# Nanobody variants against a thioredoxin domain-containing protein

The target is a thioredoxin domain-containing protein from unclassified Anaerolineae.

Target sequence: MEAEEETQFIEQEPEAISLPFRGYLAPDFELTDLNGDINRLSDFRGNVVLINFWATWCGPCRREMSTFQAQFDDSGAEGFLVLAVNDDEPEDLIRFFINGLDLTFPILLDPGAKVQELYRVQRYPTSFFVDPDGVIRYIHLGLLTDKQLDDYLMKIKTEQ

Starting nanobody, numbered sequentially: QVQLVESGGGLVQAGGSLRLSCAASGAILRILETTWFRQAPGKEREFVAAVYAEDGRITYLPSVKGRFTISRDNAKNTVYLQMSSLKPEDTAVYYCGGTIKDLDTGERPRFYWGQGTQVTVSS

Folding the sequences together gives this model.
């Protein structure tokens, strides 16, 4: 009976769809960082990736950078990465803003705010938690606290 | 159309003072930050000072801290850079820039540049 083939076909389709929503494959992108290195999201499979959308004029964005750095310092060797996507601000403004913060995770330039538009970000900060298979597990609007960050990472780590 | 216009540049003797203005106009605006930059002939543009609307935070290039003061007049959508104890090495074209949301269009905030004002400090 032909209905059984349609059922099998349906089971294979949802995992291939890229959308900026929980449960979907995170839309891929390629951006240059402040060191001139190219960063492609799909190259980071096998890691938990925090994609953070931020701007220098966003006070909460500034406050959470130290939280991300501390967690990156503690868990980077265990496969936790941060990609901090800037709101298309001038590079020299970005460099001055981060000077003295000792950030070691990539600060990504987003010309024309194309990746921000791809992710449908309308507020700062906004953070996407992408699991090792490239799937968006959580979306957080606003300031991330140490406890919230730890809770998200623990949930992703313990998923079956 | 959002525009930023600098004024207040000119020629001044070393040790003197100037006040630069950066006025935003052309739309109903929300100014999120204003930044002063400068560029001397043959040199890269460098950050000078910034003021942020949300929390009033102010930052300065270390070499101008204590000599330059940034301030704002929200009623006039204008940011000032008061420059004191000027040195010949402060000679540059001074640019203002700012992140501004144009409330008439509803578009995301964008960074806008002024056209610059010349400051010349003679020894």

All structures and effects on binding described here are computed, and none has been tested by experiment.

## Trial 1: positions 33 and 106

The binder changes are E33→G in CDR1 and G106→P in CDR3. E33 rests against target W57, near the like-charged target E89, while G106 has no stable contact.

The result is a predicted gain, and this variant replaces the starting design as the reference. Neither new residue makes a stable contact. Relief of charge repulsion or a stiffer CDR3 could be responsible.

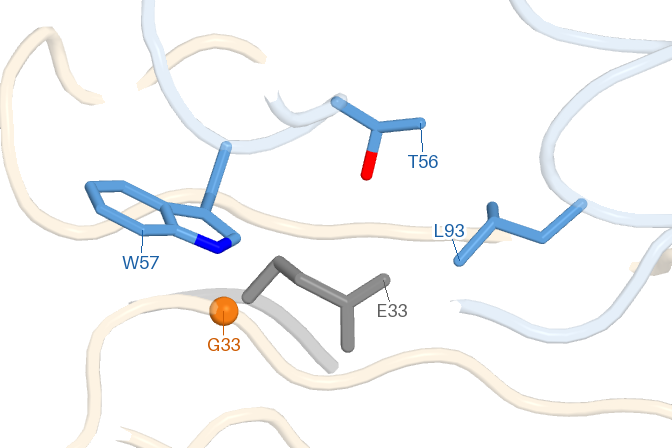
E33→G near target T56, W57 and L93, with the old side chain gray, the new one orange and target residues blue. The close-ups each come from a single predicted structure, whose polar contacts are dashed; the discussion ignores those that don't recur across predictions.

## Trial 2: positions 32, 35 and 109

This trial combines L32→Y and T35→I in CDR1 with P109→E in CDR3. L32 lies against target W57, while T35 and P109 graze target L93 and D87, respectively.

A large predicted loss follows, with no reliable binding pose. E109 may be repelled by target D87, although its effect is not isolated.

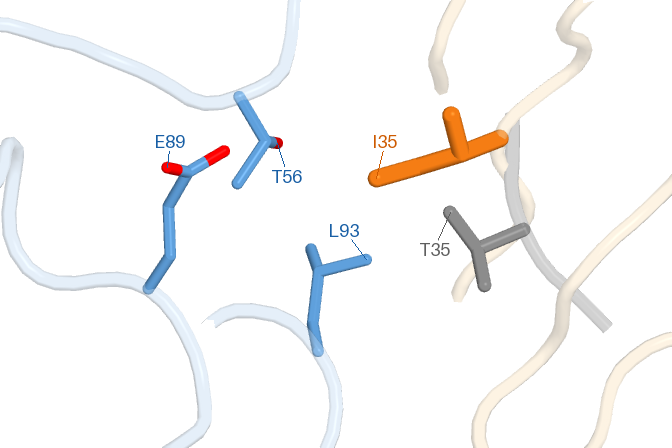
T35→I near target T56, E89 and L93.

## Trial 3: positions 108 and 111

CDR3 receives R108→G and F111→L. R108 forms salt bridges with target D87 and D88 and contacts target A113. F111 covers target P90.

The predicted loss is large, and the binder's placement becomes uncertain. Removing both a charge pair and an aromatic ring against proline plausibly leaves CDR3 poorly anchored.

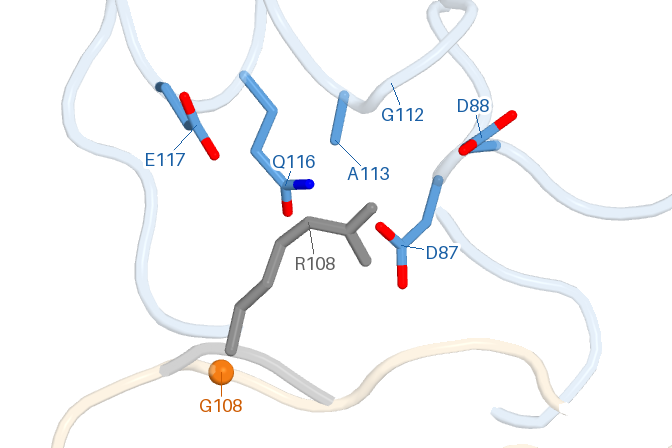
R108→G overlaid on the reference pose, near target D87, D88 and A113.

## Trial 4: positions 108 and 109

R108→P replaces the arginine paired with target D87 and D88, and P109→T replaces the proline that brushes D87.

Together they produce a large predicted loss. Neither new residue keeps a stable contact. The missing salt bridges are a likely cause, and shifting the proline may also reshape the loop.

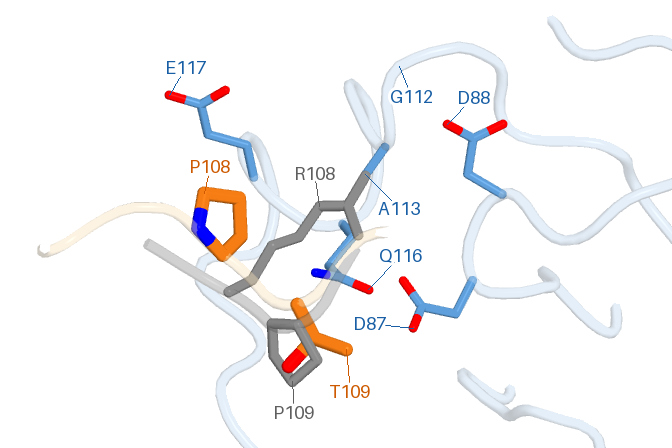
R108→P and P109→T near target D87, D88 and A113.

## Trial 5: positions 52, 54 and 108

Y52→W and E54→D in CDR2 accompany R108→T. Y52 sits against target T56 and W57, E54 hydrogen-bonds to the target G59 backbone, and R108 pairs with the target aspartates.

The variant shows a large predicted loss. W52 keeps its packing, reaches target F97 and hydrogen-bonds to the target T56 backbone, while D54 preserves the G59 bond. Binder T59 and F111 gain contacts with target F96 and L93, respectively. T108, however, only grazes target Q116, suggesting that added packing cannot replace the salt bridges.

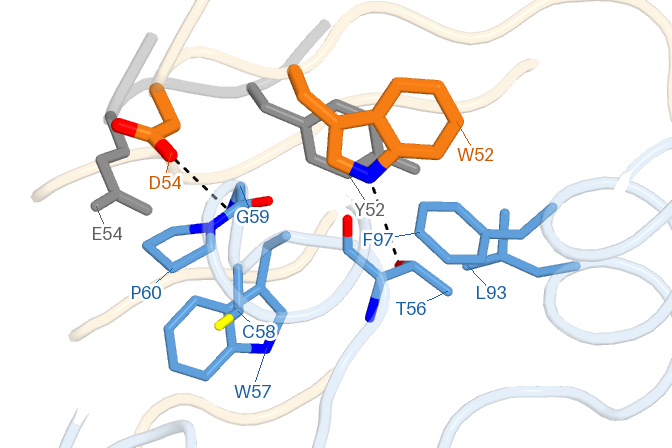
Y52→W and E54→D near target T56, W57, G59 and F97.

## Trial 6: positions 52 and 109

Y52→V shrinks the side chain lying on target T56 and W57. P109→A alters a marginal contact with target D87.

Again the predicted loss is large. V52 retains only W57, A109 still brushes D87, and binder R108 loses its bridge to target D88. Valine is probably too short to cover the tyrosine's patch.

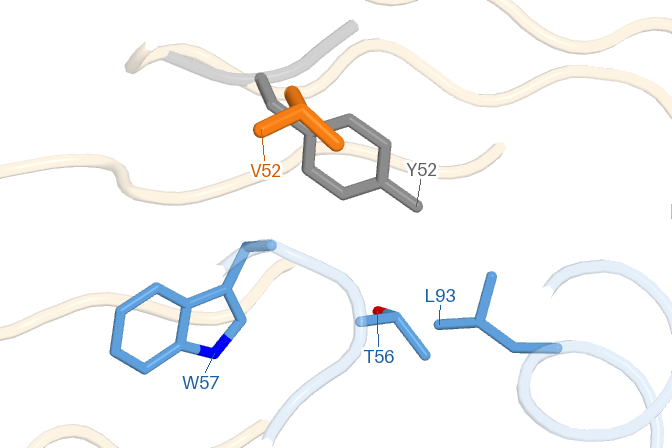
Y52→V near target T56, W57 and L93.

## Trial 7: positions 32, 35 and 52

The changes are L32→Y, T35→W and Y52→S. L32 and Y52 both contact target W57, Y52 also meets target T56, and T35 lightly touches target L93.

This combination gives a large predicted loss. Y32 holds W57, W35 packs against L93, and binder T59 gains target F96. S52 has no stable contact, and binder E54 loses its backbone bond, so CDR2 may depend on the ring at 52.

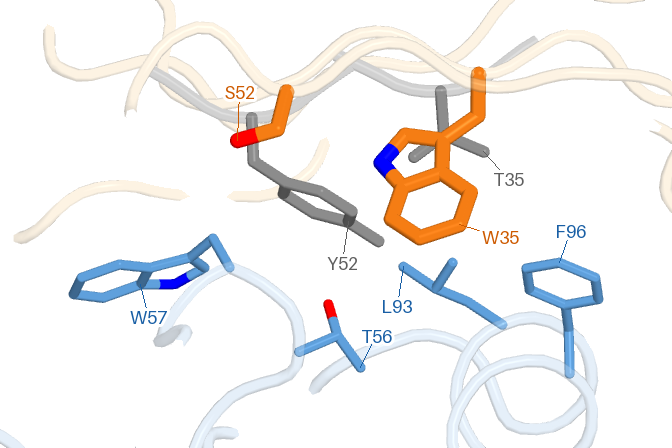
T35→W and Y52→S near target T56, W57 and L93.

## Trial 8: positions 55 and 108

D55→E lengthens a CDR2 residue that skims target G59, and R108→N replaces the partner of target D87 and D88.

A predicted loss results. E55 makes no stable contact, while N108 hydrogen-bonds to the target V121 backbone. That neutral bond seems an incomplete substitute for the salt bridges.

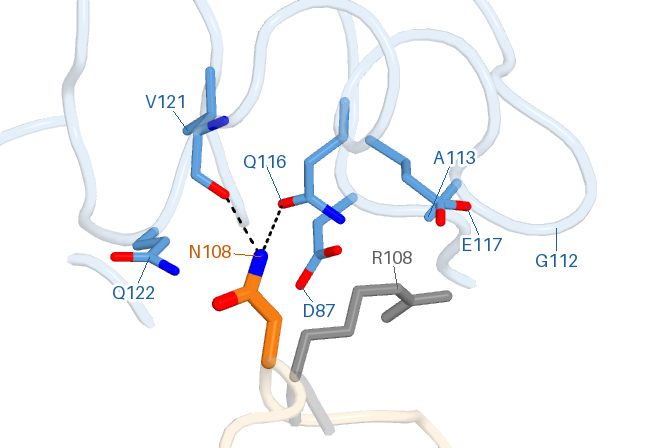
R108→N near target D87, A113 and V121.

## Trial 9: positions 52 and 108

Y52→Q and R108→Q put glutamine in place of the ring on target T56 and W57 and the charge facing target D87 and D88.

The predicted loss is large, and no dependable pose emerges. Glutamine offers neither an aromatic face nor a positive charge, which probably weakens both sites.

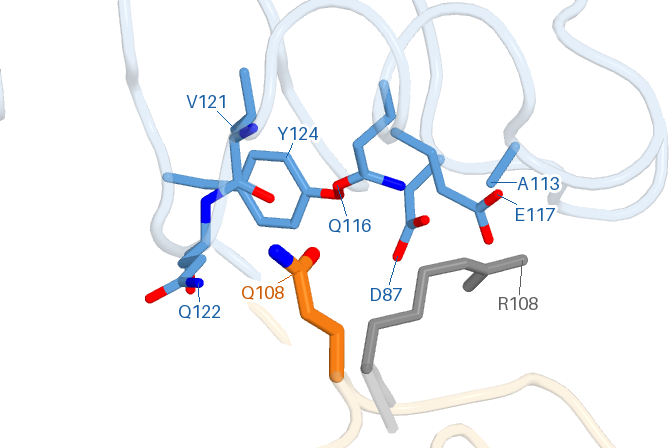
R108→Q overlaid on the reference pose, near target D87, A113 and Q116.

## Trial 10: positions 32, 56 and 59

L32→Y is combined with G56→D and T59→S in CDR2. L32 contacts target W57, G56 has no stable partner, and T59 just reaches target F96.

The trial yields a predicted gain and becomes the reference. Y32 lies against W57, S59 packs against F96, and D56 has no stable contact. Binder E54 loses its backbone bond, and R108 its bridge to target D88. These contacts do not clearly explain the gain, and Y32 also appears in two earlier losses.

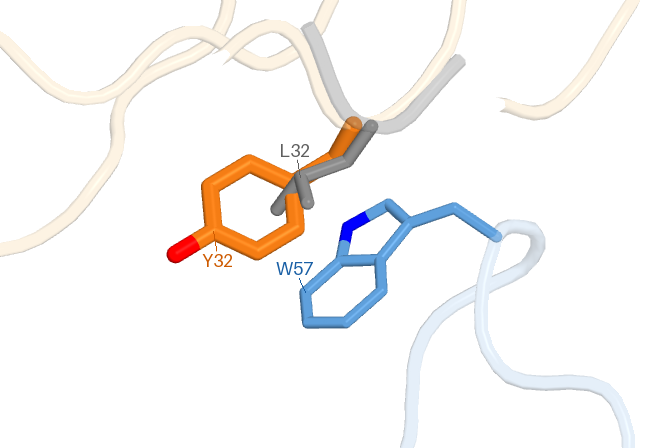
L32→Y beside target W57.

## Trial 11: positions 32, 99 and 108

This variant carries Y32→D, T99→A and R108→F. Y32 and CDR3 residue T99 both touch target W57, while R108 bridges to target D87 and contacts target A113.

It incurs a large predicted loss and lacks a well-defined pose. Reduced packing around W57 and the missing salt bridge may both contribute.

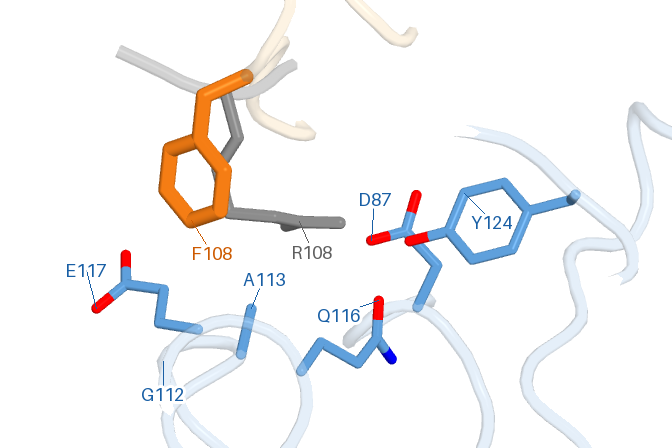
R108→F overlaid on the reference pose, near target D87, A113 and Q116.

## Trial 12: positions 52 and 111

Y52→W is paired with F111→S. Y52 hydrogen-bonds to target T56 and packs against it and target W57. F111 rests on target P90.

The outcome is a large predicted loss with no trustworthy pose. Since W52 keeps its contacts in trial 5, removal of the ring at 111 is the likelier cause.

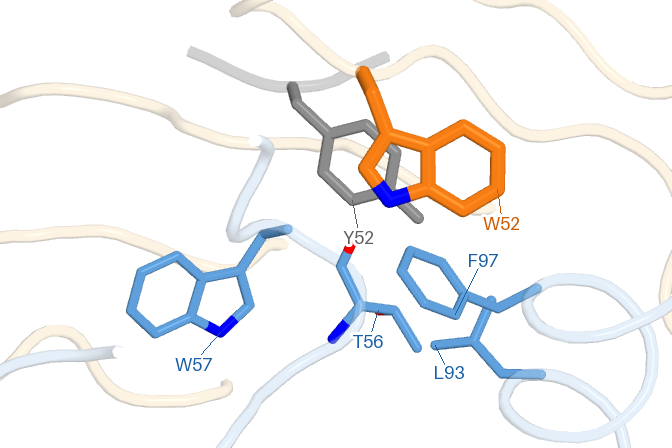
Y52→W near target T56, W57 and F97.

## Trial 13: positions 52, 57 and 111

The changes are Y52→S, R57→S and F111→T. Y52 engages target T56 and W57, binder R57 in CDR2 hydrogen-bonds to the target T56 backbone, and F111 covers target P90.

A large predicted loss leaves the pose unresolved. Three small polar side chains probably cannot fill the space vacated.

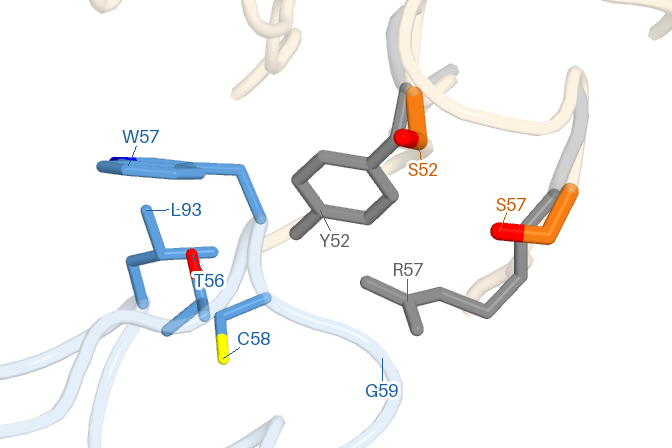
R57→S and Y52→S overlaid on the reference pose, near target T56 and W57.

## Trial 14: positions 32, 109 and 111

Y32→M and F111→I replace the rings on target W57 and P90, respectively. P109→N changes a residue now without stable contact.

Here too the predicted loss is large, and no convincing pose is found. Along with trial 3, this suggests that hydrophobicity alone may not suffice at 111.

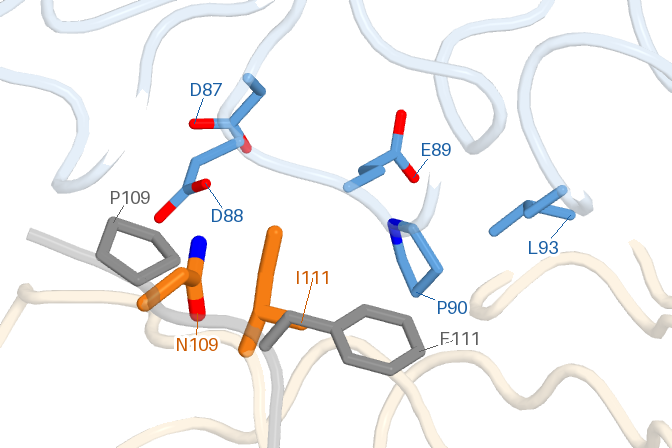
F111→I and P109→N overlaid on the reference pose, near target D87, E89 and P90.

## Trial 15: positions 57 and 59

R57→F replaces the arginine bonded to the target T56 backbone, which lies near target R62 in the starting design. S59→T restores threonine beside target F96.

The pair brings a predicted gain and becomes the reference. F57 packs against target R62 and F97, and T59 against F96 and F97. Binder D55 forms a salt bridge with R62, and E54 recovers its bond to target G59. Trading a positive charge for a ring plausibly suits this basic and aromatic patch, although neither change is tested alone.

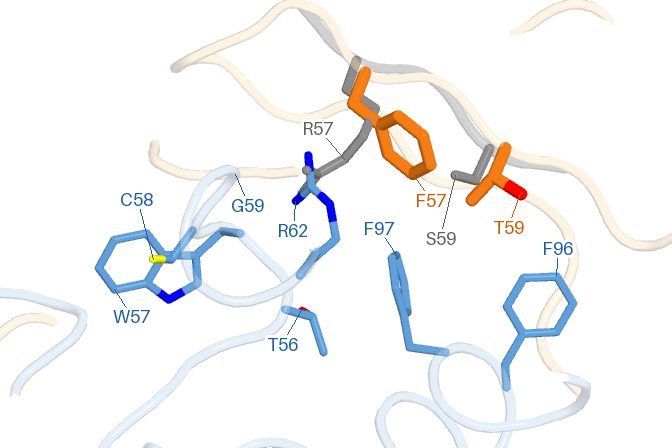
R57→F and S59→T near target R62, F96 and F97.

## Trial 16: positions 57 and 111

F57→E and F111→M replace two phenylalanines, the first against target R62 and F97, the second against target P90.

The predicted loss is large, with no reliable placement of the binder. Any attraction between E57 and R62 apparently fails to offset losing both rings.

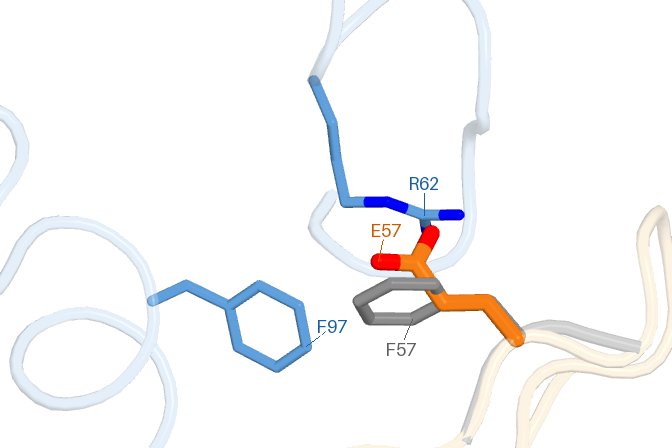
F57→E overlaid on the reference pose, near target R62 and F97.

## Trial 17: positions 32 and 54

Y32→F removes the hydroxyl from the ring on target W57. E54→F replaces the glutamate bonded to the target G59 backbone.

This gives a predicted loss. F32 keeps W57, while F54 lies against target G59 and P60 without the hydrogen bond. A polar partner may suit that backbone better, though the hydroxyl at 32 could also matter.

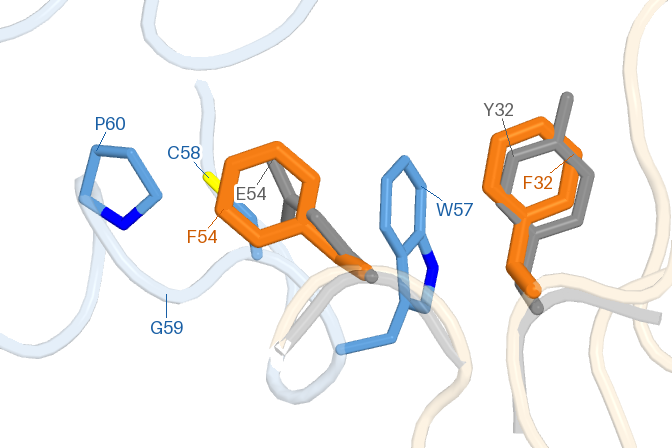
E54→F and Y32→F near target W57, G59 and P60.

## Trial 18: positions 32, 52 and 108

The changes are Y32→L, Y52→F and R108→S. Y32 contacts target W57, Y52 hydrogen-bonds to target T56 and packs against target T56, W57 and F97, and R108 engages target D87 and A113.

The variant registers a predicted loss. L32 retains W57, F52 contacts target T56, W57 and R62, and S108 merely brushes target Q116. The missing hydrogen bond and salt bridge are likely contributors.

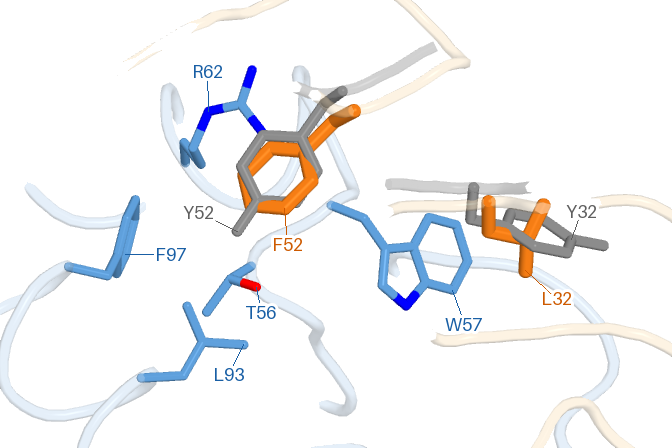
Y52→F and Y32→L near target T56, W57 and R62.

## Final design and target preferences

The best design comes from trial 15 and carries L32→Y, E33→G, G56→D, R57→F and G106→P. It shows a large predicted gain over the start, with a confidently modelled interface.

Final sequence: QVQLVESGGGLVQAGGSLRLSCAASGAILRIYGTTWFRQAPGKEREFVAAVYAEDDFITYLPSVKGRFTISRDNAKNTVYLQMSSLKPEDTAVYYCGGTIKDLDTPERPRFYWGQGTQVTVSS

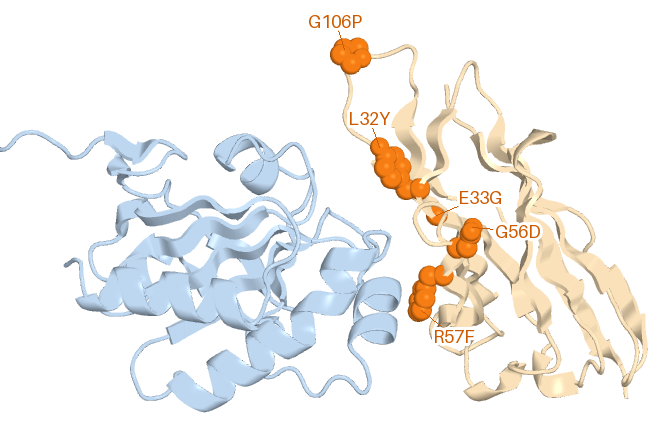
The final complex, with the target pale blue, the binder pale orange and side chains that differ from the start as orange spheres.

The predictions favor aromatic packing supported by complementary charges. Binder Y32, Y52 and T99 surround target W57, F57 and T59 cover target F97, and F111 rests on target P90. The unchanged framework also contributes: F37 and F47 pack along the target helix bearing L93, W113 meets target P90, and R45 pairs with target D92.

Among polar contacts, the models favor arginine at 108 for target D87, an acid at 55 for target R62, and hydrogen bonds from Y52 to target T56 and from E54 to the target G59 backbone.

They disfavor replacing Y52, R108 or F111, since every variant doing so shows a predicted loss, and may disfavor like charges at binder 33 and 57, near target E89 and R62. Because every trial combines changes, each single-position preference remains an inference.